Edits to a minibinder against a GntR family regulator

The target was a DNA-binding GntR family transcriptional regulator from Pseudomonadota.

Target sequence: MQPAPVRSSSRDGAYAALKQRILDNALPPGGQFLEQELVDLCGVSRTPVREALIRLQEEGLVAIVPRHGVRILPLALADMQEIYDVLASLEPTAVALVAARRPGEAELAPFDAACREMAAALARDDLEAWARADEDYHLHLLRLCGNRRLAGMVMQCWDQAHRARMFTLRLRPKPSQSVEEHAAVVDAIRRGDAEGAREIYRRHRERGGREQMEILRRHGMQRI

Starting binder sequence: MENEAYQAKQMRWILWGLQTFPLTPEQKRELTRVLREQLEDLEARVRRAKREIRTERSRRAYEDFMREFRPHLEEVRRFLEANR

This is the structural model for those sequences.
């Protein structure tokens, strides 16, 4: 586990602040901002903000337009489909790597806790609690898989897909099948069945992506 | 209050969509209905959270949520009133 970046440069704080606002639509897709507006928003000097914007541009979240400022990039449905295709290839590999490591019960406990909370949240009709437990599950998967390059690529795609998860949460059917699929993946990991876990997760991700795309399309969300 | 914050952020995305895309009347009605239902649900959750304050930590969490999201909730309410 890497040490927390709490004492890192103002760049890391500016990056986190800007990214959070993009993911939460406080800086909406298609929005255009002067660099100085973003500096004022972050409450730090221009240099760490510019460095943060370069990172965000590399991650596909903004475009820096010389002399014209910063544009928050929308994603077309075709872009979202490409993101889901990448996730469906990479996340199952992370799952297989976790299973191959044969994690002990202490390492599995966060998966079990997330699965329990997902089931409990659905039983009380608390979709937001379900969604946060789902995110906890995926974050733990990336922490445990042991491949930092893979985890970084998946996280970047997850960040871009966040907007779709936010739009579709209350437009989708109750995600009871997702809860069952998460639990089945943990069972396969516990057995050390790397290829079984990979295949369960691949089908889960493909089904989820299709559902989110259909909901976005049905509701006219052509660029998010 | 983390779940309530998540819901408020989800509502921001829905409102943005309603205000940004050239939606059909049917699409507008469905998304507006979802937004209205979410506002009512969130307001009920917030009232419950206020009644259940038992510690300084829970009071601070409630106050932080309201400071961050009250302007947004008022914006959603204004939109819904204008689009009855």
């Amino acid at each position: 586990m890497q040490p927390a970046p709490v004492r890192s440069s103002s760049r890391d704080g500016a990056y986190a602040a800007l990214k959070q606002r993009i993911l939460d639509n406080a800086l909406p897709p298609g929005g255009q901002f002067l660099e100085q507006e973003l500096v004022d928003l972050c409450g730090v000097s221009r240099t760490p903000v510019r460095e943060a914007l370069i990172r965000l541009q590399e991650e596909g979240l903004v475009a820096i337009v010389p002399r014209h400022g910063v544009r928050i990039l929308p994603l077309a449905l075709a872009d979202m489909q490409e993101i889901y295709d990448v996730l469906a290839s990479l996340e199952p590999t992370a799952v297989a790597l976790v299973a191959a490591r044969r994690p002990g019960e202490a390492e599995l406990a966060p998966f079990d806790a997330a699965c329990r909370e997902m089931a409990a949240a659905l039983a009380r009709d608390d979709l937001e609690a379900w969604a946060r437990a789902d995110e906890d599950y995926h974050l733990h998967l990336l922490r445990l898989c042991g491949n930092r390059r893979l985890a970084g690529m998946v996280m970047q795609c997850w960040d871009q897909a966040h907007r779709a998860r936010m739009f579709t949460l209350r437009l989708r059917p109750k995600p009871s099948q997702s809860v069952e699929e998460h639990a089945a993946v943990v069972d396969a990991i516990r057995r050390g069945d790397a290829e079984g876990a990979r295949e369960i997760y691949r089908r889960h991700r493909e089904r989820g992506g299709r559902e989110q795309m259909e909901i976005l399309r049905r509701h006219g969300m052509q660029r998010i | 209050m983390e779940n309530e914050a998540y819901q408020a952020k989800q509502m921001r995305w829905i409102l943005w969509g309603l205000q940004t895309f050239p939606l059909t009347p049917e699409q507008k009605r469905e998304l507006t209905r979802v937004l209205r239902e979410q506002l009512e649900d969130l307001e009920a959750r917030v009232r419950r959270a206020k009644r259940e304050i038992r510690t300084e930590r829970s009071r601070r969490a409630y106050e932080d949520f309201m400071r961050e999201f009250r302007p947004h909730l008022e914006e959603v309410r204004r939109f819904l009133e204008a689009n009855r």

All structures and binding outcomes described here were computed predictions, and none was measured.

The first step was L23Y, in the loop after the binder's first helix, where the leucine rested against target G220. When introduced into the starting design, L23Y greatly impaired predicted binding. The variant could not be placed reliably on the target. A glycine lets a neighbour come close to its backbone, so there may have been too little room for a tyrosine ring.

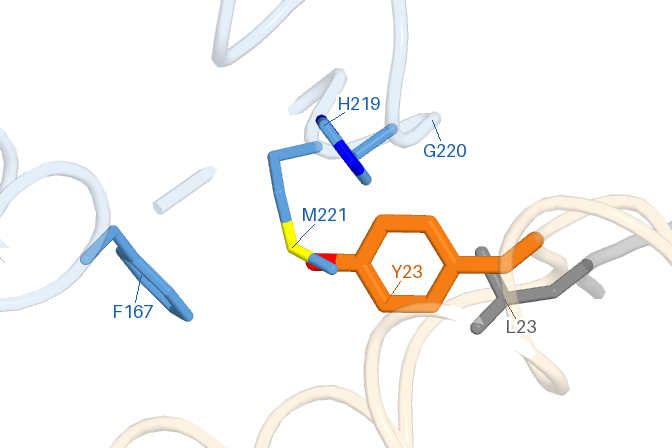
L23Y laid onto the earlier pose near target H219, G220 and M221, with the old side chain gray, the new one orange and target residues blue. These views use one predicted model apiece and draw its polar contacts as dashes; the text counts only contacts that most of the models share.

W16R replaced a tryptophan in the binder's first helix that touched target N25, P28, P29, F167 and I224. Carrying W16R, the binder was predicted to bind far worse than the starting design. No dependable complex emerged. That patch was mostly nonpolar and probably suited a broad aromatic ring better than a flexible, charged side chain.

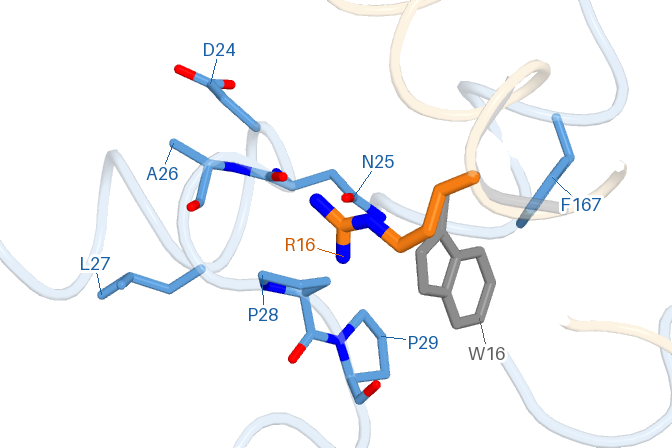
W16R laid onto the earlier pose, with target N25, P28, P29 and F167.

L31G changed a leucine in the binder's second helix that lay against target L171 and H219. Against the starting design, the variant lost heavily on predicted affinity. Its position on the target was uncertain. Glycine removes the side chain and tends to loosen a helix, and either effect could have mattered.

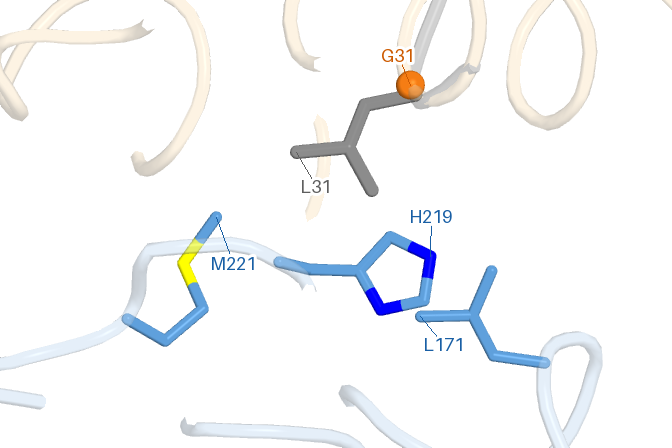
L31G laid onto the earlier pose, with target L171, H219 and M221.

N3E fell near the start of the first helix, where the asparagine touched target A129 and hydrogen bonded to target R132. Modelled binding was much weaker than that of the starting design, and no trustworthy contacts could be assigned. Although glutamate can pair with arginine, the nearby target acids D126 and E128 may have repelled it.

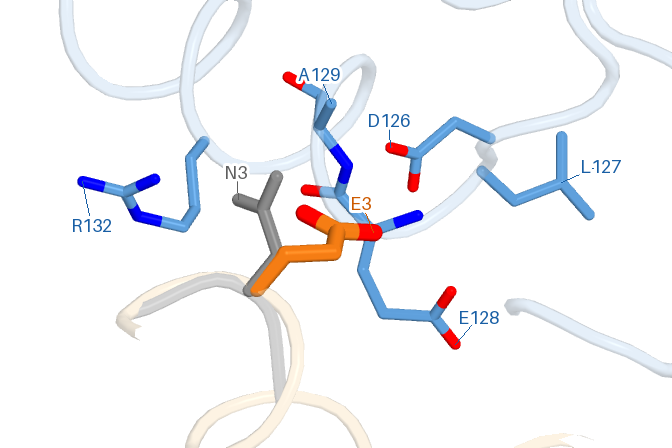
N3E laid onto the earlier pose, with target D126, E128, A129 and R132.

The next step combined E2R and W13Q in the first helix. Binder E2 formed a salt bridge with target R132. Binder W13 hydrogen bonded to the backbone of target L23 and nestled among target L23, D24, N25, P29, R163, M166 and F167. Together, the edits severely impaired predicted binding. The binder shifted, its R2 found no lasting partner, and its Q13 hydrogen bonded to the target backbone at H162, R163, R165 and M166. Charge reversal and lost nonpolar packing were both plausible causes.

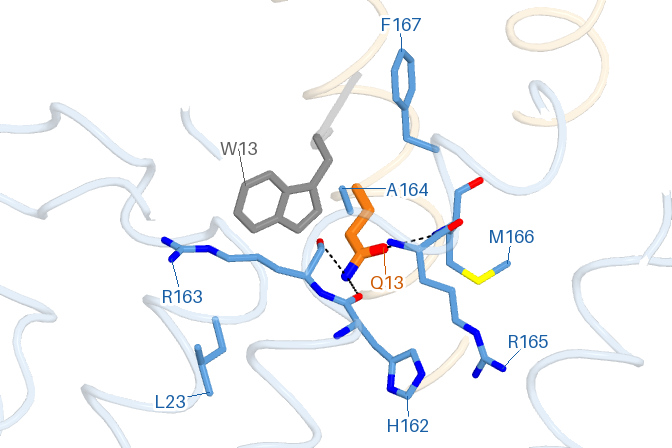
W13Q with target L23, H162, R163, R165, M166 and F167.

W13N replaced the same tryptophan and came with R45H in the second helix. Binder R45 formed salt bridges with target D126 and E128 while sitting near the like charge of target R170. Carrying both edits, the binder was expected to bind far worse than the starting design. It had no well-defined placement. Losing the ring, the salt bridges or both could have been responsible.

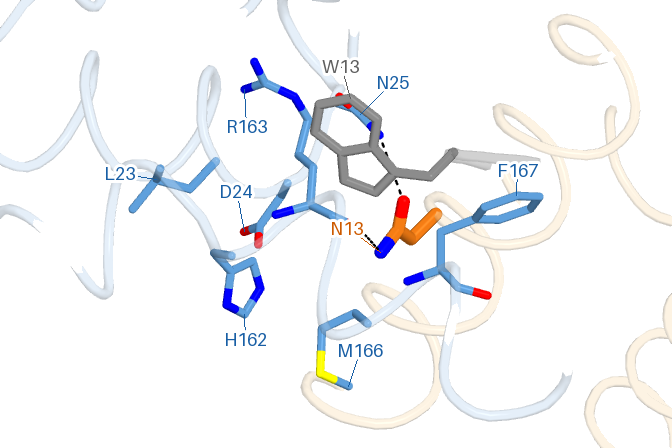
W13N with target D24, N25, R163, M166 and F167.

L31A returned to the binder leucine that met target L171 and H219. Against the starting design, this variant lost by a wide margin on computed affinity, again without a reliable complex. Since alanine favours helices, the shared problem with glycine and alanine was probably the missing hydrophobic bulk.

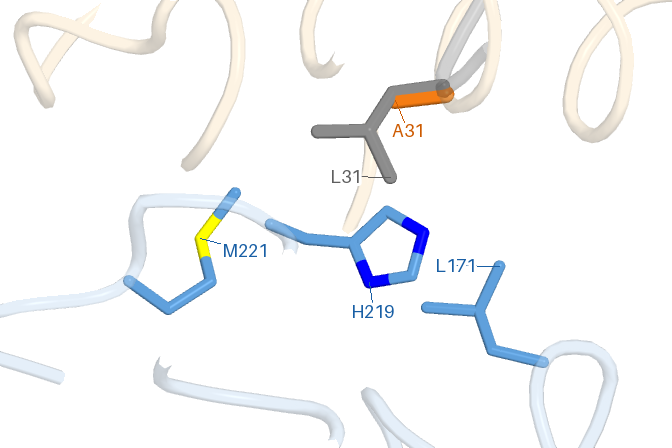
L31A laid onto the earlier pose, with target L171, H219 and M221.

W13Q was then made alone, replacing the ring that reached from target L23 and N25 across to M166 and F167. Predicted binding was far weaker than that of the starting design. The binder shifted again, and the glutamine bonded to the same target backbone positions as before. This edit was thus damaging even without E2R, suggesting that hydrogen bonds could not replace nonpolar packing here.

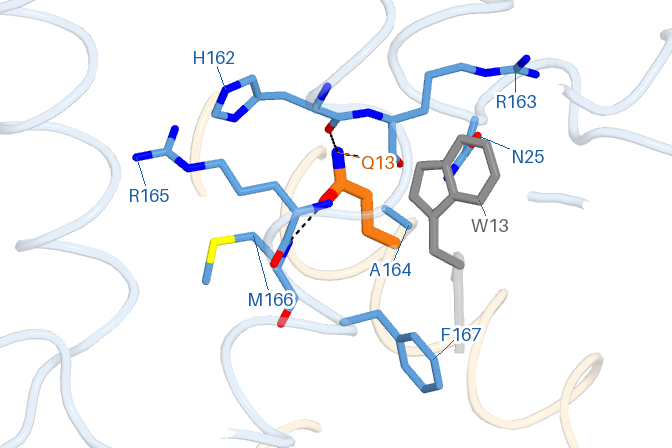
W13Q with target N25, H162, R163, R165, M166 and F167.

K9N and W13L came together in the first helix. Binder K9 formed a salt bridge with target D24, one turn from the tryptophan lying on target M166 and F167. When introduced, the pair improved predicted binding, and this variant became the best design so far. Binder N9 touched target D24 and M166, while L13 fitted against target N25, R163, M166, F167 and I224. Binder R12 gained a backbone hydrogen bond to target N25, and W16 bonded to the backbone of target P29, although Y6 lost its bond to target E135. Leucine plausibly preserved the nonpolar packing that glutamine and asparagine could not, but neither edit was tested alone.

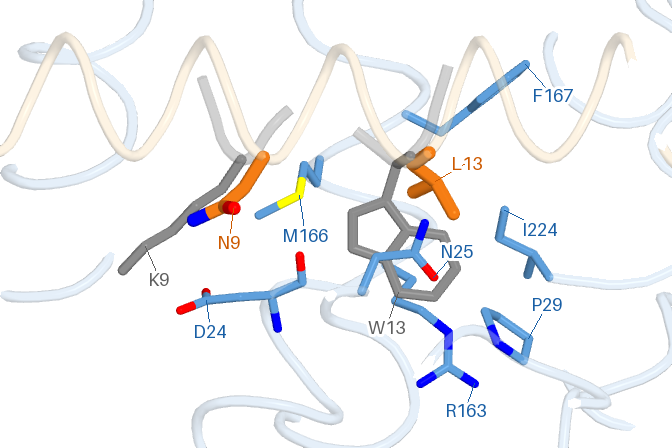
W13L and K9N with target D24, N25, R163, M166, F167 and I224.

On that new background, R12I replaced the first-helix arginine that lay against target N25 and A26. Carrying R12I, the binder was predicted to bind far worse than the best design so far. No convincing arrangement on the target was found. Isoleucine is short, nonpolar and branched near the backbone, and may have been a poor match for this partly polar target loop.

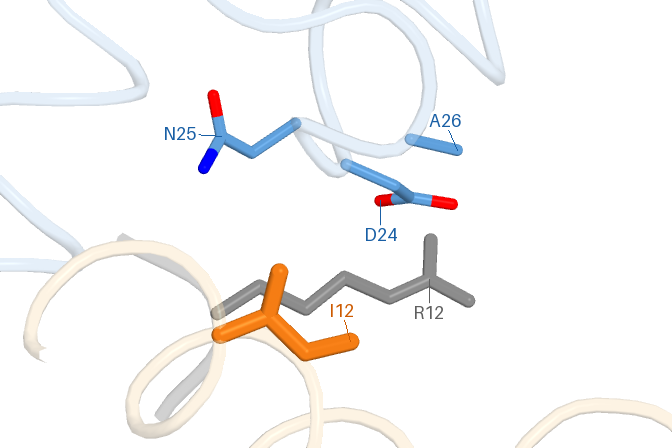
R12I laid onto the earlier pose, with target D24, N25 and A26.

Q7L replaced a first-helix glutamine that touched target E128. Against the best design so far, the variant won on predicted affinity, and Q7L was carried forward with K9N and W13L. The leucine still touched target E128. Binder Q10 now reached that residue too, and Y6 regained target R132, while binder N3, Y6 and N9 lost touch with target E128, L169 and M166, respectively. These exchanges did not clearly explain the gain, though leucine's preference for helices may have helped.

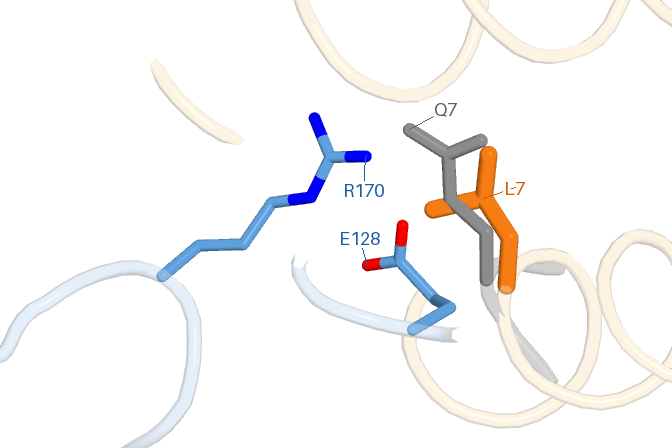
Q7L with target E128 and R170.

R12Y was paired with E37K. Binder R12 lay on target N25 and A26, and E37, in the second helix, only grazed target R170. Modelled binding was much weaker than that of the best design so far. Binder Y12 scarcely reached target N25, K37 had no consistent partner, and binder Y6, Q10 and F21 lost contacts. Together with R12I, this suggested that arginine suited position 12, although placing a lysine near target R170 could also have hurt.

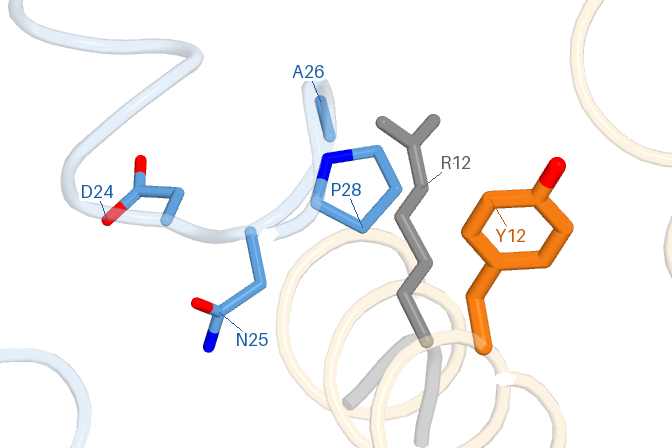
R12Y with target D24, N25, A26 and P28.

F21Q changed a phenylalanine in the binder's loop that rested on target M221, Q222 and R223. When introduced, it had no appreciable effect on predicted binding and was not kept. The glutamine still touched target M221 and hydrogen bonded to the backbone of target Q222 and R223. Those bonds may have compensated for the lost ring.

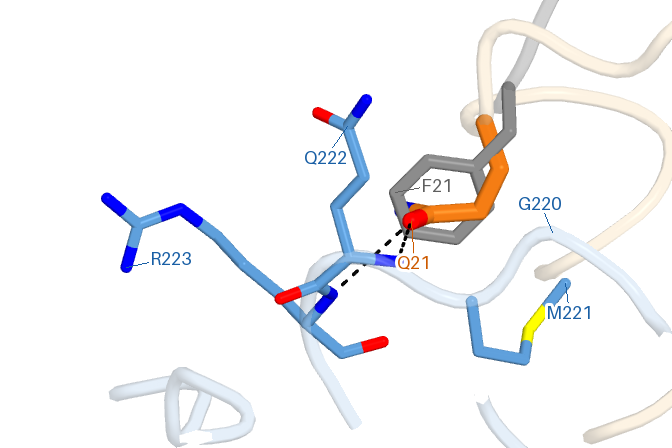
F21Q with target G220, M221, Q222 and R223.

F21Q was next combined with G17A, at a first-helix glycine that just brushed target M221. Carrying both edits, the binder was expected to bind much like the best design so far, and neither was retained. Binder A17 and Q21 both met target M221, and Q21 bonded to the backbone of target Q222. There seemed to be room for the added methyl group, but no evident benefit.

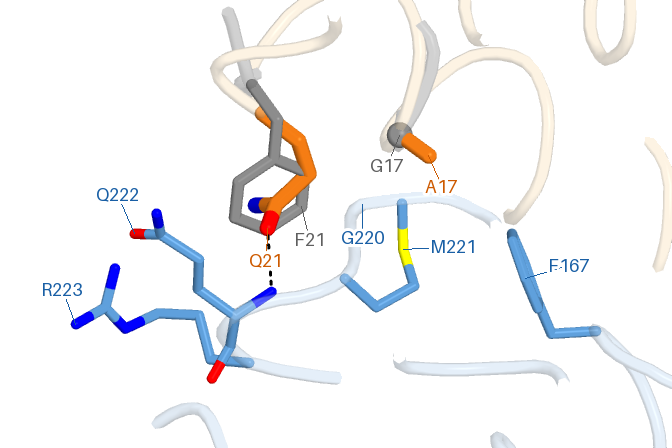
F21Q and G17A with target F167, M221, Q222 and R223.

E2P and Q27N altered the beginnings of the first and second helices. Binder E2 formed its salt bridge with target R132, while Q27 touched target H219 and hydrogen bonded to the backbone of target R218. Against the best design so far, the variant roughly tied on computed affinity and was not adopted. Binder N27 kept the glutamine's contacts, and P2 still touched target R132. The salt bridge appeared dispensable, and proline was probably tolerated because it sat in a helix's first turn.

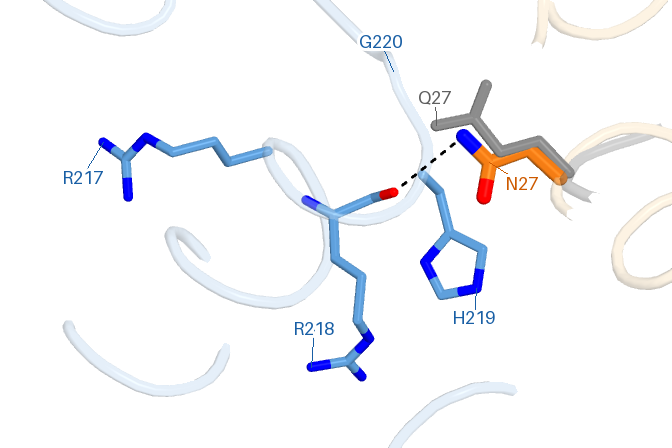
Q27N with target R217, R218, H219 and G220.

The best design overall carried Q7L, K9N and W13L. It was predicted to bind far better than the starting design, with a confidently modelled interface.

Final binder sequence: MENEAYLANQMRLILWGLQTFPLTPEQKRELTRVLREQLEDLEARVRRAKREIRTERSRRAYEDFMREFRPHLEEVRRFLEANR

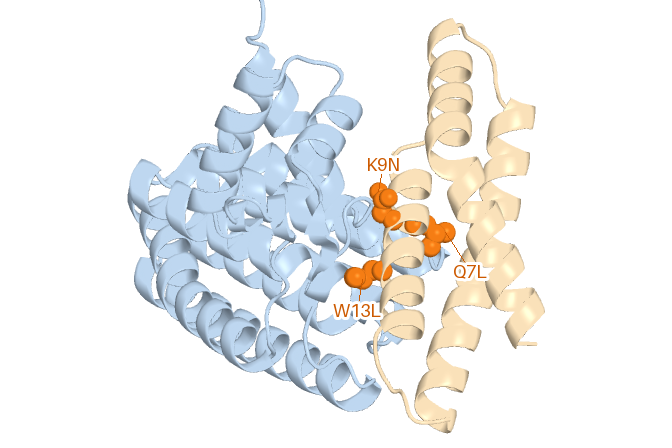
The whole final complex, with the target pale blue, the binder pale orange and the side chains changed by Q7L, K9N and W13L as orange spheres.

Against this target, the predictions favoured a hydrophobic centre on the binder: L13 against target M166, F167 and I224, W16 against target P29 and I224, and L31 against target F167, L171 and H219. They also favoured leucine at binder position 7 and leucine over tyrosine at 23, beside target G220. Around that centre, they preferred binder R12 on target N25 and A26, and a neutral N3 bonded to target R132. Binder N9, bonded to target D24, was supported only in combination with L13, and the salt bridges from binder R45 to target D126 and E128 were never tested separately.

Binder positions 2, 17, 21 and 27 tolerated proline, alanine, glutamine and asparagine, respectively, in the combinations tried. The predictions argued against polar amides at binder position 13, arginine at 16, very small residues at 31, a bulky ring at 23, an acid at 3, and isoleucine or probably tyrosine at 12.